Biochemist: The target is a DsrE family protein: MKVAYVISSDNSRKILRDMIIPQLEQGIHGAEVVGMFFVFDNTFMLLEGTEIGERLSALHEKTGMVLLACDQCAIEREIQDRLVSGAAIGCFPILYPTLGSAGAEQIITL

The starting antibody Fv, numbered sequentially along each chain, is: VH: QVQLQESGPGLVKPSQTLSLTCSFSGFSLSTSSVPVGWIRQPSGKGLEWLAHILSIRLINYNPSLKSRLTISKDTSKNQVSLKITSVTAADTAVYFCARGLKSSTALESWGQGTLVTVSS VL: DIQMTQSTSSLSASVGDRVTITCRASQSVGYNLNWYQQKPGKAVKLLIYWVSRLDSGVPSRFSGSGSGTDYTLTISSLQQEDFATYFCQQSNILSSTFGQGTKLEIK

Backbone model:
């Protein structure tokens, strides 16, 4: 099953760091994650030099997993030029076609 | 210093497949995920976006040309390629490859372009 | 399918002039608007991305503005090296479209 995550809640950081990222690195997550979309303060997880951001970038390099930061959120926070390699900015209007093109069968909001 | 160099056949006969290659130096496709695009410009005309590849999961094409285009990336050769099938005189143009900014599809580094003429 | 229109195909101006080039999108493109400069025999140069951000090495006399569907490139005091063709572009992950170009010529 191919899934995508929308990373939107306060708990998303711990879920990614402690559960999903380690599981993807070990190949035991149980689903193929084709993309992640980060909104609000969660866009800071894609900053270059951060533990979570660099691990997601490595997973992107390995699998082609799409990494998107909300463009309004990233620009308001002034981080759009400091995202990890493989991250891009996008918006809700292009999110759904982008995840569909990446093969997502379900979109799960965290 | 990042440099891009297009290479192509120069002359192609109608109905054949046009193959183009963009070679990168000063930059590694295997260690970086940046967008790479192909753009063309017929003589005396404007720029026309053909395709870009952001990752193996994100390849998009100009809708009017999509059925004839294939973009691919070869990280072992540090190259991105474009194929255009069933060419006509309308495909005569200068072809550019370009690399996007980190985290953007804005095209910062462009090759000098390679002329392709479609002629019998 | 987003169309980008530069209604002025050619502009004449003198060194020192303030020049404004306009670009209209067929629908809102938000921040996904870039400007390029093309001179004969030279590589195409990115000037501005995300509407108003100057690319590295671009002189401060260049500026960009706009929102929604209407965008402008402004050159505050035209220099000899600025005579070129200027293209706007909408660009996002899904697609990209260039305007037709505006040729800036010496008066």

Structural biologist: All structures and binding effects here are computed predictions, not measurements.

Biochemist: What happens with heavy S55Y, R57M, K102I and S103F?

Structural biologist: In CDR-H2, heavy S55 grazes target H60 and G64, while heavy R57 forms a salt bridge with target E32. In CDR-H3, heavy K102 pairs with target E48, and heavy S103 hydrogen-bonds to the target's A87 backbone. Computed binding drops sharply. No reliable pose emerges; removing both salt bridges is a plausible cause.

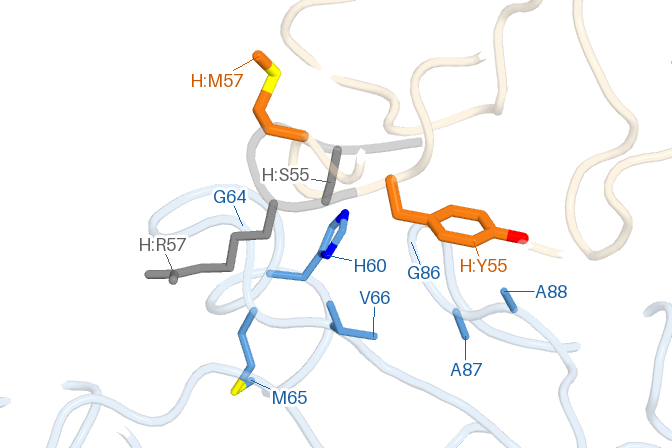
Heavy R57M and S55Y overlaid on the reference pose near target H60 and G64, with old side chains gray, new ones orange and target residues blue. Dashes in these pictures mark polar contacts in a single prediction; the discussion ignores those that don't recur across predictions.

Biochemist: And heavy S30T, S55T and S103D with light L94F?

Structural biologist: Besides the serines just described, this changes heavy S30 in CDR-H1, which brushes target E61, and light L94 in CDR-L3, which rests against target I94, P97 and T98. The variant ranks far lower than the start, our reference. Its placement is too uncertain to explain why.

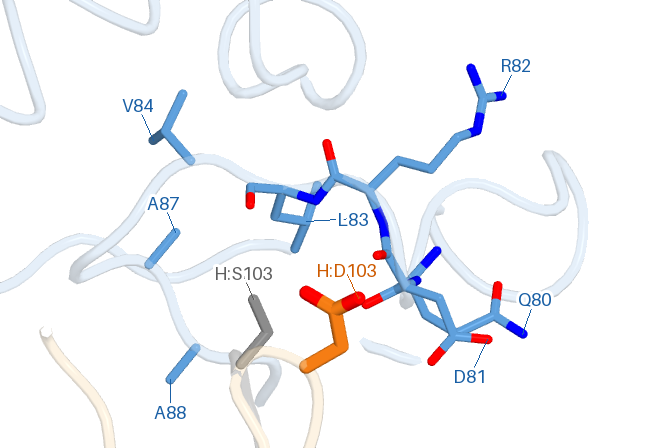
Heavy S103D overlaid on the reference pose near target L83 and A87.

Biochemist: What about heavy S55W alone?

Structural biologist: The serine only skims target H60 and G64. Tryptophan is predicted to bind more weakly, despite hydrogen-bonding to target H60 and packing against it and G86. Its bulk may be awkward here.

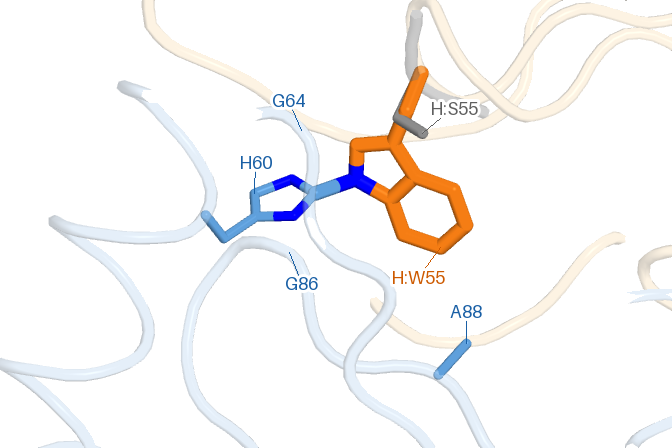
Heavy S55W beside target H60, G64 and G86.

Biochemist: And light R53K, in CDR-L2?

Structural biologist: The arginine just reaches target Q80. Computed binding is essentially unchanged, so the reference stays. Lysine gains a salt bridge with target D81, apparently for little net benefit.

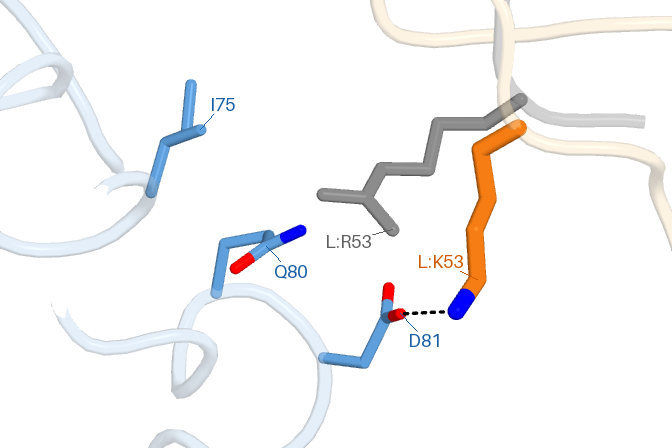
Light R53K near target Q80 and D81.

Biochemist: How do heavy S32H, S33V and R57F fare with light I93W?

Structural biologist: In CDR-H1, heavy S32 grazes target E61 and S85, and heavy S33 hydrogen-bonds to target H60. Heavy R57 pairs with target E32, while light I93 in CDR-L3 contacts target L68 and I94. This trial ranks far worse. Without a dependable pose, lost polar bonds and crowding are only guesses.

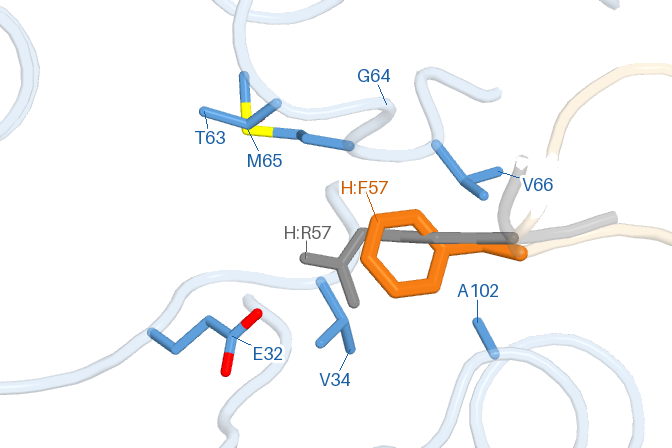
Heavy R57F near target E32, V34 and G64.

Biochemist: What about light R53K, N92D and I93L?

Structural biologist: Light R53 brushes target Q80. In CDR-L3, light N92 and I93 both touch target I94, the latter also target L68. Computed binding goes up, making this the reference. Light K53 pairs with target D81, light D92 keeps target I94, and light L93 meets target L68, A88 and T98. Since the lysine alone is neutral, the CDR-L3 edits probably contribute, perhaps through leucine's fit to this largely nonpolar patch.

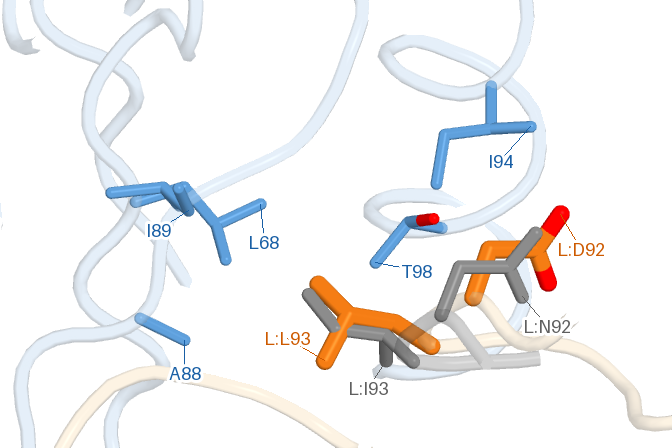
Light I93L and N92D with target L68, A88, I94 and T98.

Biochemist: And heavy R57L and A106G with light N32Y and D55H?

Structural biologist: Beyond its salt bridge, heavy R57 contacts target V34, G64, A102 and the T63 backbone. Light N32 in CDR-L1 grazes target C91; heavy A106 in CDR-H3 and light D55 in CDR-L2 lack steady contacts. The combination ranks higher, and all four edits join the reference. Heavy L57 keeps only target V34 and G64, while light Y32 hydrogen-bonds to target D71 and packs against it and I94. That may outweigh the lost salt bridge, though this trial isolates no edit.

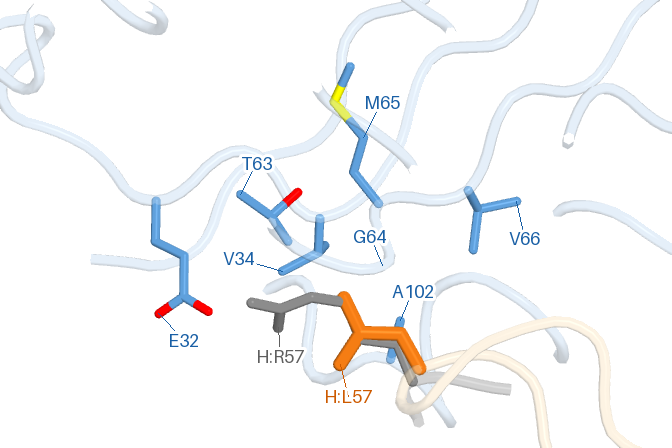
Heavy R57L near target E32, V34 and G64.

Biochemist: What does heavy S55W do in this background?

Structural biologist: The serine now hydrogen-bonds to the target's G64 backbone. Replacing it sends computed binding far down. The pose shifts, tryptophan settles against target A88 and I89, and heavy S33 loses its bonds to target H60, S85 and G86. The ring probably cannot fit where serine does.

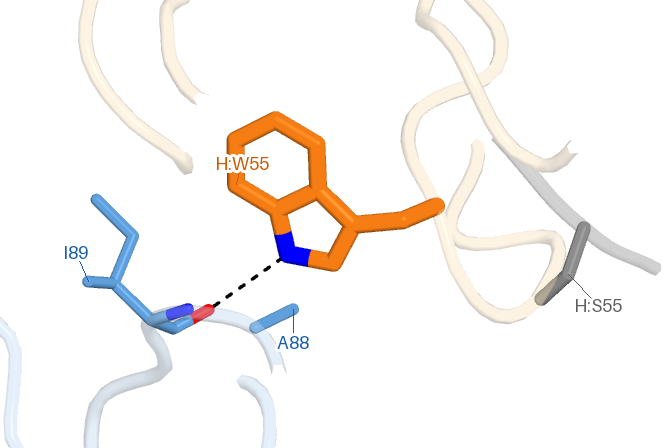
Heavy S55W near target A88 and I89, with the reference overlaid on the new pose.

Biochemist: How about heavy L54I, S55F and L57R, all in CDR-H2?

Structural biologist: Heavy L54 skims target H60 and G86, heavy S55 bonds to target G64, and heavy L57 contacts target V34 and G64. The result ranks lower. Arginine regains target E32 and phenylalanine meets target H60 and V66, but isoleucine makes no lasting contact, and heavy S33 loses its backbone bonds. Bulk at heavy 55 is again a suspect.

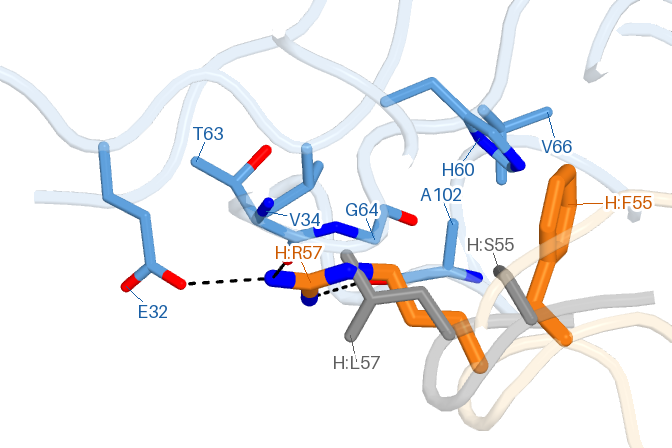
Heavy L57R and S55F with target E32, H60 and V66.

Biochemist: And heavy T31S and S33A with light L94F?

Structural biologist: Heavy T31 in CDR-H1 brushes target S85, heavy S33 bonds to target H60, S85 and G86, and light L94 lies against target I94 and P97. The variant is predicted to bind much more weakly. Heavy S31 remains peripheral, alanine lacks the hydroxyl for target H60, and phenylalanine loses leucine's packing. Either loss could matter.

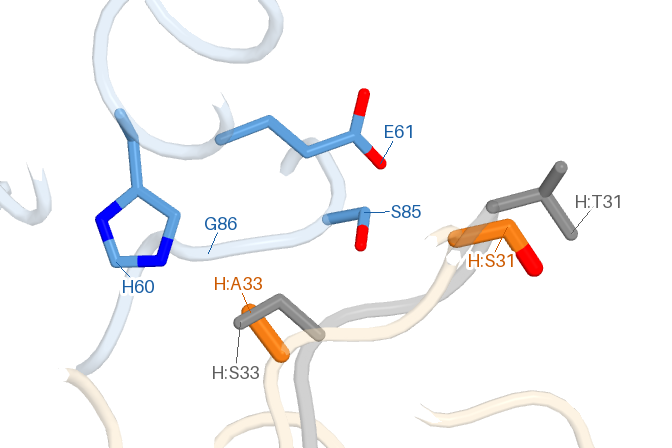
Heavy S33A and T31S with target H60, E61, S85 and G86.

Biochemist: What comes of heavy K102R?

Structural biologist: The lysine pairs with target E48 and bonds to the target's L83 backbone. Arginine ranks about the same and is not kept. It loses the backbone bond but preserves the salt bridge, suggesting that charge matters more.

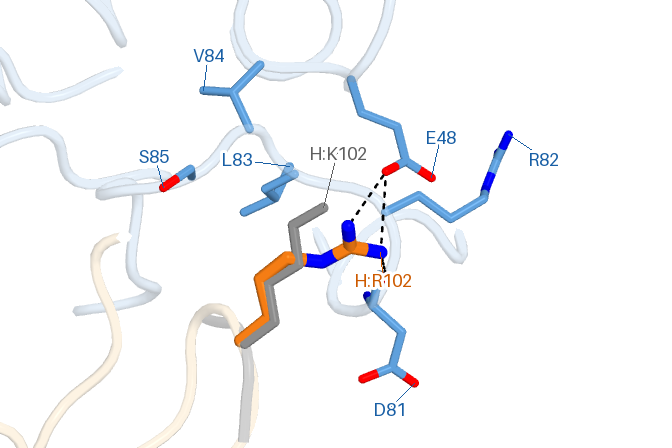
Heavy K102R near target E48 and L83.

Biochemist: And heavy I56M with light Y49I and D92G?

Structural biologist: Heavy I56 in CDR-H2 grazes target T63 and G64, light Y49 in the framework brushes target D81, and light D92 contacts target I94. Computed binding goes down. Methionine adds no contact, both edited light positions disengage, and light Y32 loses target I94. Thinner light-chain packing may be responsible.

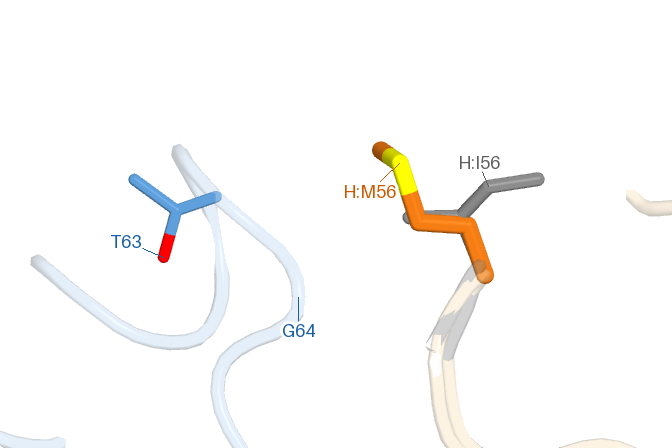
Heavy I56M beside target T63 and G64.

Biochemist: What about heavy L29N, in CDR-H1?

Structural biologist: The leucine scarcely reaches target E61. Computed binding holds roughly level, and the reference stands. Asparagine makes no steady contact. Heavy S32 and S33 gain hydrogen bonds to target E61, perhaps offsetting bonds lost to target S85 and L83.

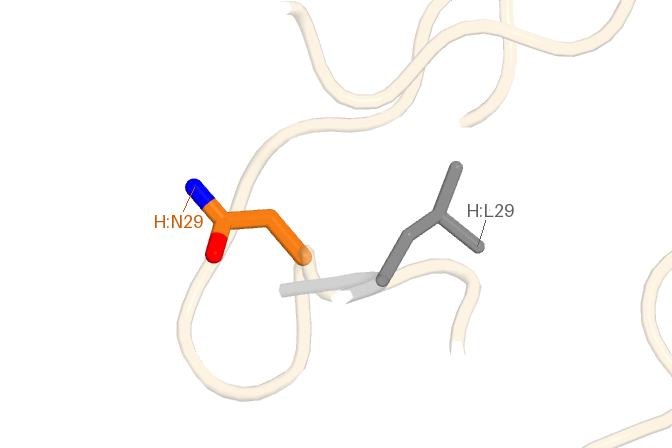
Heavy L29N, with the reference overlaid on the new pose.

Biochemist: And heavy L57Y?

Structural biologist: The leucine sits against target V34 and G64. With tyrosine, the design is predicted to bind more tightly and becomes the reference. It keeps those contacts, adds target M65 and A102, and hydrogen-bonds to target E32. A ring tipped with a hydroxyl seems to suit a nonpolar patch bordered by an acid.

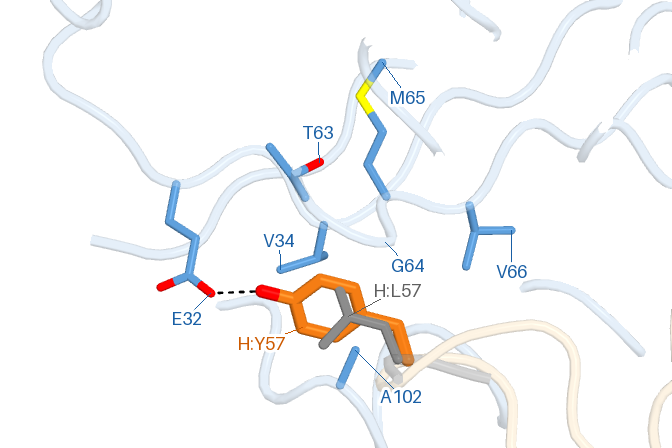
Heavy L57Y with target E32, V34, M65 and A102.

Biochemist: What does light Y32Q do?

Structural biologist: The tyrosine packs against target D71 and hydrogen-bonds to it. Glutamine ranks far worse. It merely grazes target D71 and I89, and light L93 loses target I94, suggesting that a flexible polar side chain cannot replace the ring's reach and packing.

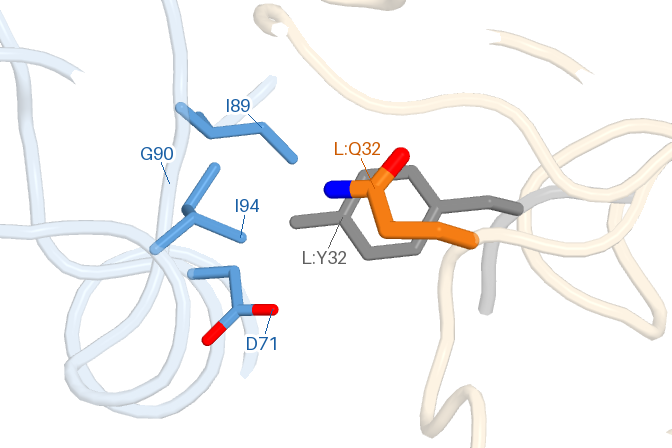
Light Y32Q near target D71, I89 and I94.

Biochemist: Which design is best overall?

Structural biologist: The one carrying heavy R57Y and A106G with light N32Y, R53K, D55H, N92D and I93L. It ranks far higher than the start, with a confidently predicted interface: VH: QVQLQESGPGLVKPSQTLSLTCSFSGFSLSTSSVPVGWIRQPSGKGLEWLAHILSIYLINYNPSLKSRLTISKDTSKNQVSLKITSVTAADTAVYFCARGLKSSTGLESWGQGTLVTVSS VL: DIQMTQSTSSLSASVGDRVTITCRASQSVGYYLNWYQQKPGKAVKLLIYWVSKLHSGVPSRFSGSGSGTDYTLTISSLQQEDFATYFCQQSDLLSSTFGQGTKLEIK

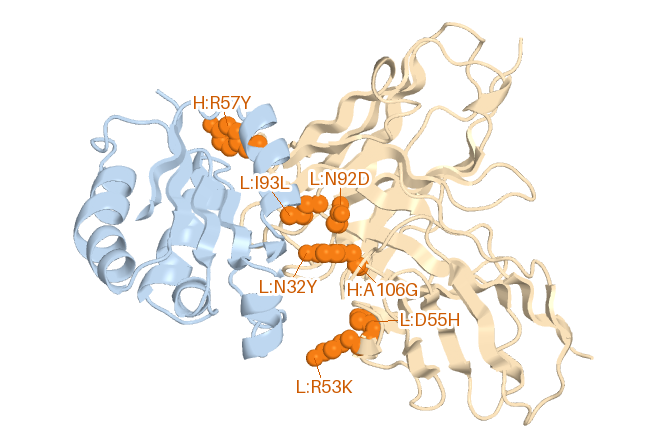
The final complex, with the target pale blue, the binder pale orange and side chains that differ from the start as orange spheres.

Biochemist: So what does this target want from a binder?

Structural biologist: The predictions favor tyrosines that both pack and hydrogen-bond to an acid: heavy Y57 at target E32 and light Y32 at target D71. They also favor a small serine at heavy 55, against target G64, and accept either lysine or arginine at heavy 102, opposite target E48.

With less certainty, because the evidence comes from combined edits, they favor heavy S33's hydroxyl at target H60 and leucines at light 93 and 94 on the nonpolar surface around target I94. They argue against bulky rings at heavy 55, glutamine at light 32 and, tentatively, large aromatics at light 93 or 94.